Researcher: A proline lies within a loop at this site, with arginines and glutamates nearby. The target is a nucleotidyltransferase domain-containing protein from Spirochaetales, and the binder is a 72-residue minibinder.

Target: MNGSAYVDTEREQAYEALLRERVLSLCAGLPCTIYLFGSRARKQARRSSDFDIGIEGLDAQTFRRLKIALQDWLEESPIPHTIDVIDFSHADPVFVIHVKKDAIIWKKS

Starting binder: QQEEELEKEAAFILRLLRKLLKHYGMSAEEAVIFLVGYIPSDEIYEIFLSKFKLPPSIRRILERARELNFPQ

Modelled complex:
């Protein structure tokens, strides 16, 4: 640690693993692709950075139900971060193409 | 804007404090010691202490930590 108030990488890795496990569980058996994107995918996250999750291949109603379930679970989890969950099937395609450049795939259809 | 970024940082720190106390079973002192690693500037301490309602014991420990890390 370089002596400032910055990310505990071991704890942050535990948060990411827990989140990934939950998202995969919620999406099990669904025909979707799940991405981690944004600063955490680029390894540029600050200690207060959100998790940015993209989901592709679901209808809008299924996506909304999963987003709500994930947000509710996060509130009861030990994770202090917020999440930003984006429906890649219905988002601006220019945005989706751009963020996919550095995204990490958590699940393929 | 810089003030908006600082407020987001302070809000994150508040969420972290709550998780440390609730889910990790930390005492107020243990939680604040951990939080020191997440508070990068005096401005964040000011926002945290001025905008959030804190139990007095936590407030006292945070004020001491502020003084030690950002002496006037």
């Amino acid at each position: 640690m370089n002596g400032s108030a910055y990310v505990d990488t071991e704890r942050e890795q535990a948060y990411e693993a827990l989140l990934r496990e939950r998202v995969l569980s919620l999406c099990a058996g669904l025909p979707c692709t799940i991405y981690l994107f944004g600063s955490r995918a680029r390894k540029q996250a600050r200690r207060s950075s959100d998790f940015d999750i993209g989901i592709e291949g679901l209808d809008a109603q299924t996506f909304r139900r999963l987003k709500i379930a994930l947000q509710d679970w996060l509130e009861e989890s030990p994770i202090p971060h917020t999440i930003d969950v984006i429906d890649f099937s219905h988002a601006d395609p220019v945005f989706v193409i751009h963020v996919k450049k550095d995204a990490i795939i958590w699940k393929k259809s | 804007q810089q003030e908006e970024e600082l407020e987001k940082e302070a809000a994150f720190i508040l969420r972290l404090l709550r998780k440390l106390l609730k889910h990790y079973g930390m005492s107020a002192e243990e939680a604040v010691i951990f939080l020191v690693g997440y508070i990068p500037s005096d401005e964040i301490y000011e926002i945290f202490l001025s905008k959030f309602k804190l139990p007095p014991s936590i407030r006292r420990i945070l004020e001491r930590a502020r003084e030690l890390n950002f002496p006037q």

Modeller: All structures and effects on binding here come from prediction, not laboratory measurement. Each variant mutates the binder and is compared with the reference, the best design so far.

Researcher: Would G37E, in helix 2, likely compromise the binder's hold?

Modeller: Unlikely; the predicted hold stays about the same. The starting binder has no reliable placement, and the new glutamate only grazes target R47. Glycine stays.

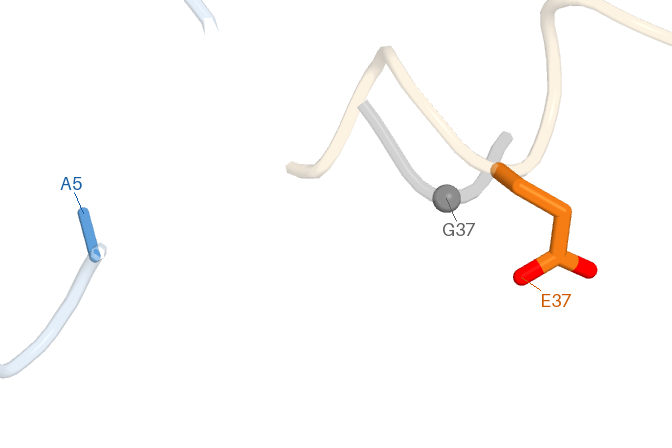
G37E near target A5, with the old side chain gray, the new one orange and target residues blue. In every panel, a dashed line is a polar contact in that particular model; only those that persist from model to model count as bonds in the text.

Researcher: Does F34V, also in helix 2, impair binding?

Modeller: No, predicted binding improves greatly. Where there was no dependable pose, V34 now rests against target R11. A compact hydrophobic group may fit beside the arginine's aliphatic stem where a ring cannot. This becomes the reference.

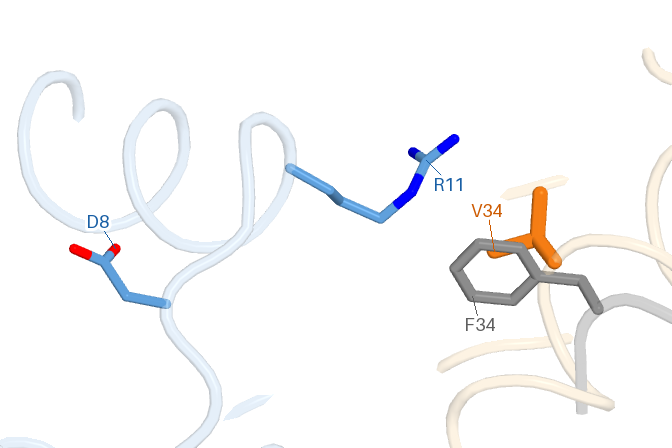
F34V with target D8 and R11.

Researcher: How would you characterise the impact of F12W on the bound state?

Modeller: The modelled complex is strongly destabilised. F12, in helix 1, lies against target S48, P80 and H81, whereas tryptophan yields no trustworthy pose. Its larger ring system may not fit.

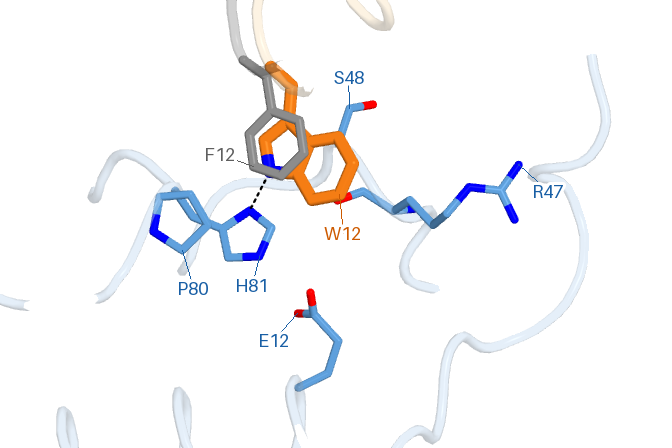
F12W with target R47, S48, P80 and H81.

Researcher: Would Y38E likely weaken the hold?

Modeller: Yes, probably by a lot. Y38, in helix 2, packs against target R11, E12 and R47 and hydrogen-bonds to E12. Glutamate substitutes a salt bridge to R11, while binder H23, V34 and G37 lose contacts. One charge pair seems a poor exchange for the ring.

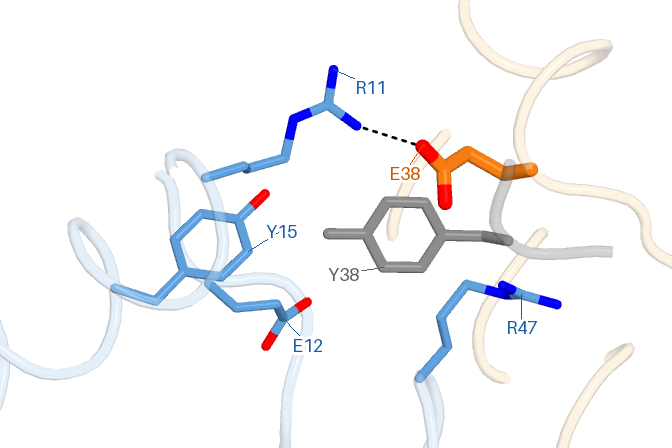
Y38E with target R11, E12, Y15 and R47.

Researcher: Does K22I impair binding?

Modeller: Yes, predicted binding is impaired. K22, in helix 1, forms a salt bridge with target E76, while isoleucine makes no lasting contact. Binder H23 gains packing against E76, apparently too little to compensate.

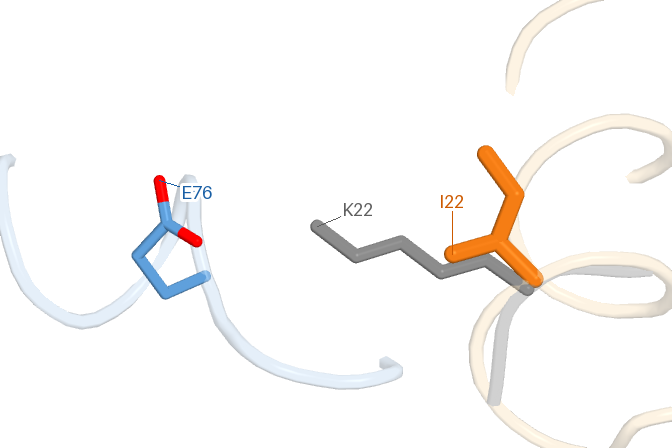
K22I with target E76.

Researcher: What does L21I do to the bound state?

Modeller: It is predicted to destabilise it greatly. Neither residue steadily touches the target. Elsewhere, binder F12 and K19 gain contacts and Y38 loses its packing on target E12. That leaves the size of the effect unexplained, though a beta-branched side chain may disturb helix 1.

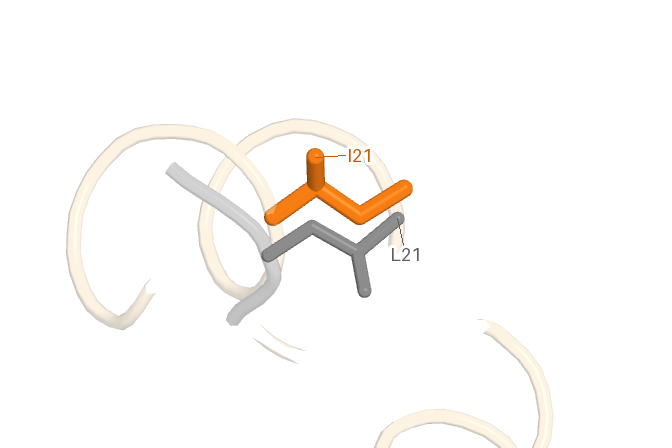
L21I, with no target residue close enough to draw.

Researcher: Would F12K likely loosen the hold?

Modeller: Yes, the expected loss is large. The ring's packing against target S48, P80 and H81 gives way to no reliable pose. A flexible, charged chain presumably cannot replace that flat surface.

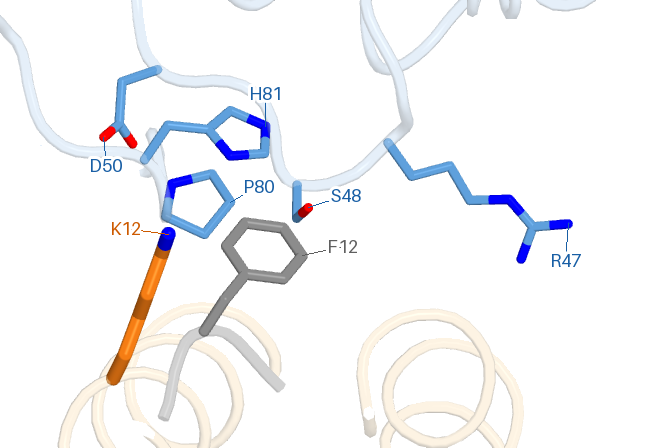
F12K with target R47, S48, D50, P80 and H81.

Researcher: Does H23F+E63K impair binding?

Modeller: Yes, in the prediction it does. H23, in helix 1, hydrogen-bonds to the backbone of target E76 and S77 and packs against S77 and P78. Phenylalanine touches all three but forms no hydrogen bonds. Position 63, in helix 4, has no steady contact either way. Binder G37 also loses its bond to target R47, and Y38 its packing on target R11. Neither mutation can be blamed alone.

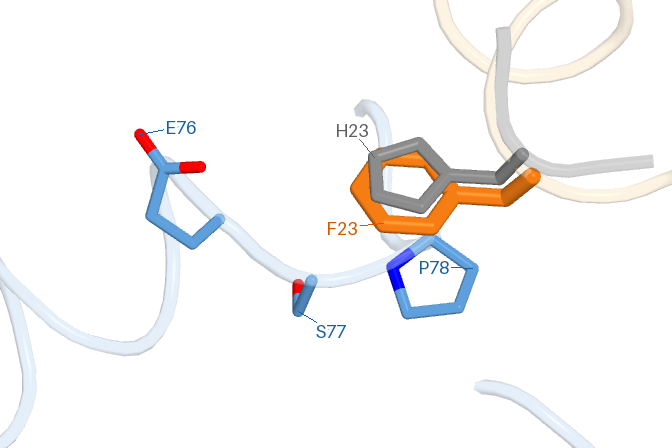
H23F with target E76, S77 and P78, the old binder laid onto the new pose.

Researcher: How would you characterise the impact of H23F+S57E?

Modeller: The modelled bound state is stabilised, and this pair enters the reference. F23 again trades hydrogen bonds for packing along target E76, S77 and P78. Position 57, in helix 4, makes no lasting contact before or after. The two pairs fare differently, so the partner mutation seems to matter, but neither isolates H23F.

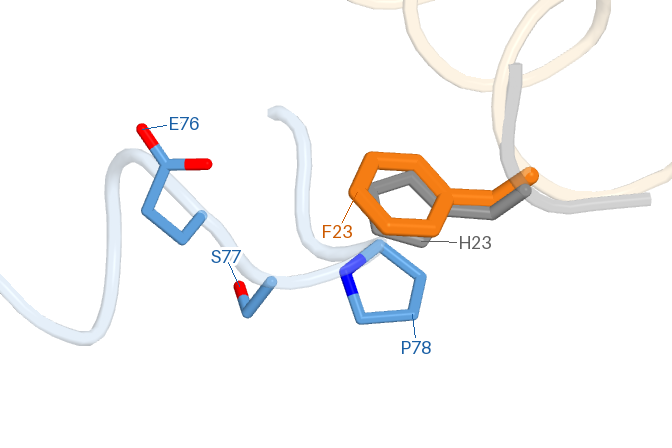
H23F with target E76, S77 and P78.

Researcher: Would K19L likely compromise the hold?

Modeller: Yes, likely severely. K19, in helix 1, hydrogen-bonds to the backbone of target L74, E75 and S77 while lying along P78, I79 and P80. Its amine probably caps the carbonyls at the end of a target helix. Leucine keeps only the proline contacts, and binder K22 and F23 both lose target E76.

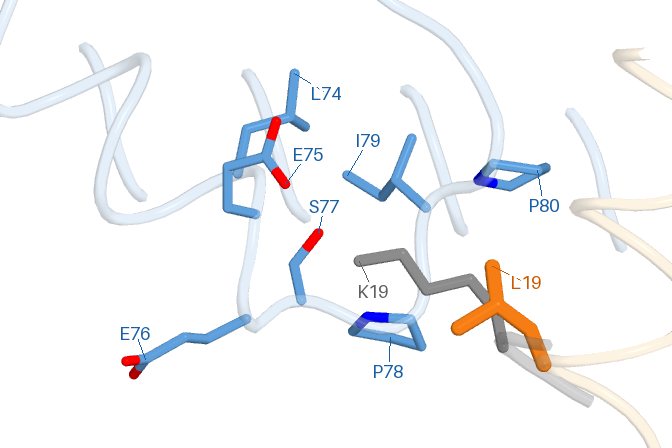
K19L with target L74 through P80.

Researcher: Does L20D impair binding?

Modeller: Yes, predicted binding falls sharply. L20, in helix 1, only brushes target R11. Aspartate forms a salt bridge with it, and binder F12 and R15 gain packing, but E9, Y24 and V34 lose contacts. Leucine may be needed to support the binder's own fold.

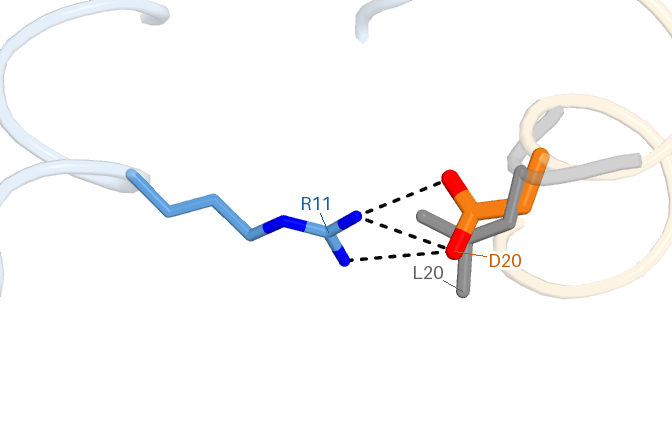
L20D with target R11.

Researcher: How does Y38E affect the bound state in the current reference?

Modeller: The modelled complex is again strongly destabilised. A salt bridge to target R11 replaces tyrosine's packing and its hydrogen bond to target E12. Binder V34 and G37 lose their contacts, and E9 switches from target R46 to R47. The ring seems to help seat helix 2.

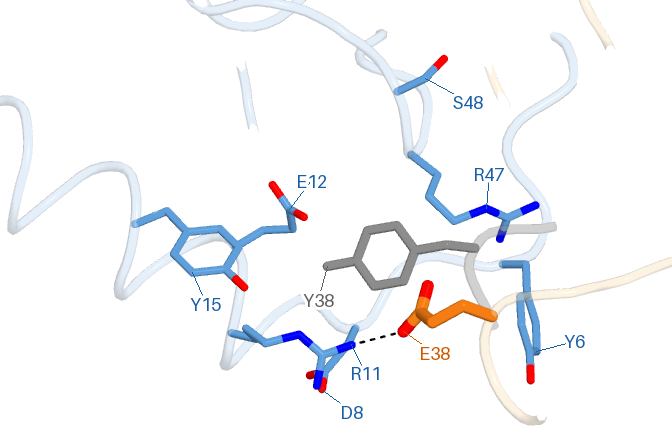
Y38E with target R11, E12, Y15, R47 and S48.

Researcher: Would M26E likely weaken the hold?

Modeller: Yes, it probably would. M26, in a binder loop, just reaches target R11, and glutamate makes no steady contact despite its complementary charge. So small a contact change explains little.

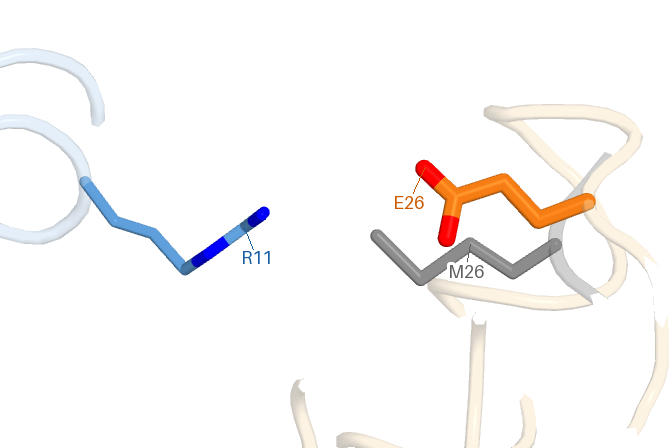
M26E with target R11.

Researcher: Does K19N+V34I impair binding?

Modeller: Yes, the predicted impairment is large. Asparagine bonds to the backbone of target P78 and I79 and packs against P78, but loses lysine's bonds to L74, E75 and S77. I34 rests on target R11 as valine did. Lost reach at 19 is a plausible cause, though the mutations are not separated.

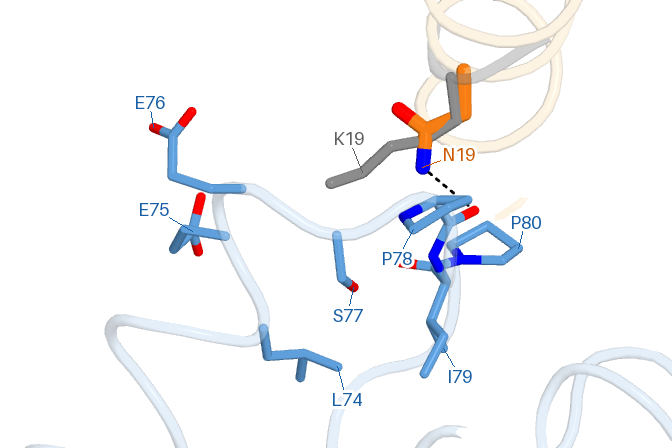
K19N with target L74 through P80.

Researcher: How would you characterise the impact of F12Y?

Modeller: The computed bound state is much less stable. Tyrosine keeps target S48, P80 and H81 and adds R47, but the pose shifts. Binder R15 gains packing, while E9 trades target R46 and S48 for R47, and L16 leaves target P80. Even an added hydroxyl seems hard to accommodate.

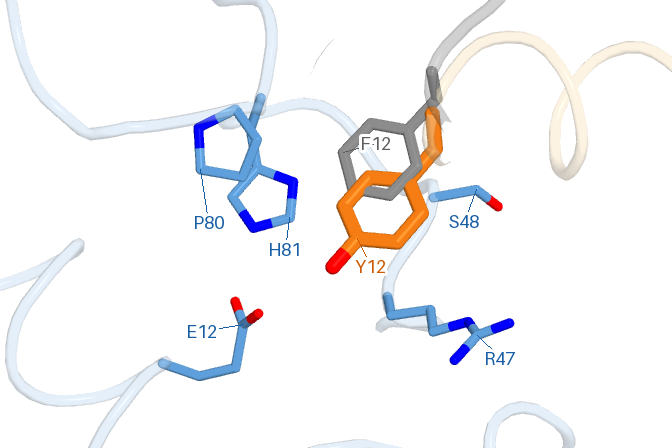
F12Y with target R47, S48, P80 and H81.

Researcher: Would Y24E likely compromise the hold?

Modeller: Unlikely; the hold would probably tighten. Y24, in helix 1, packs against target P78, whereas glutamate forms a salt bridge with target R11. Binder K22 loses its bridge to target E76, but V34 and Y38 stay against R11, which may be why this charge pair pays off. The mutation is kept.

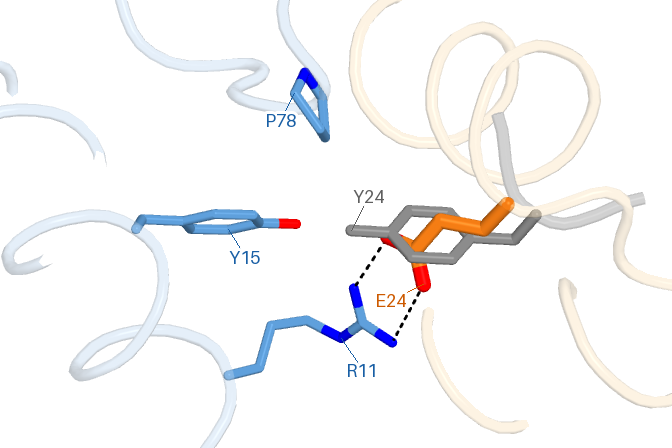
Y24E with target R11, Y15 and P78.

Researcher: Which design is best overall?

Modeller: The one carrying H23F+Y24E+V34 in place of F34, together with S57E. It has a confidently modelled interface and far better predicted binding than the start.

Final binder: QQEEELEKEAAFILRLLRKLLKFEGMSAEEAVIVLVGYIPSDEIYEIFLSKFKLPPEIRRILERARELNFPQ

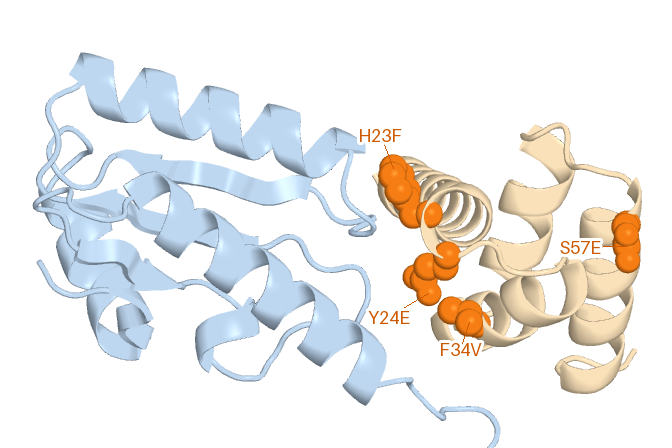
The final complex, with the target pale blue, the binder pale orange and side chains that differ from the start as orange spheres.

Researcher: What does this target want from a binder?

Modeller: The predictions favor a helix laid along the target's P78 to H81 loop. It needs phenylalanine at 12, in preference to tryptophan, tyrosine or lysine, and lysine's long reach at 19 to bond with the target backbone. Binder R15 and L16 engage target P80, F23 covers target E76 to P78, and E9 binds target R46 and S48.

Around target R11, they favor compact valine at 34, tyrosine at 38 and glutamate at 24, with the backbone of binder G37 bonding to target R47. They disfavor acids at 20, 26 and 38, even where a salt bridge forms, and isoleucine at 21 or 22. Added charge appears to help only where the packing around R11 survives.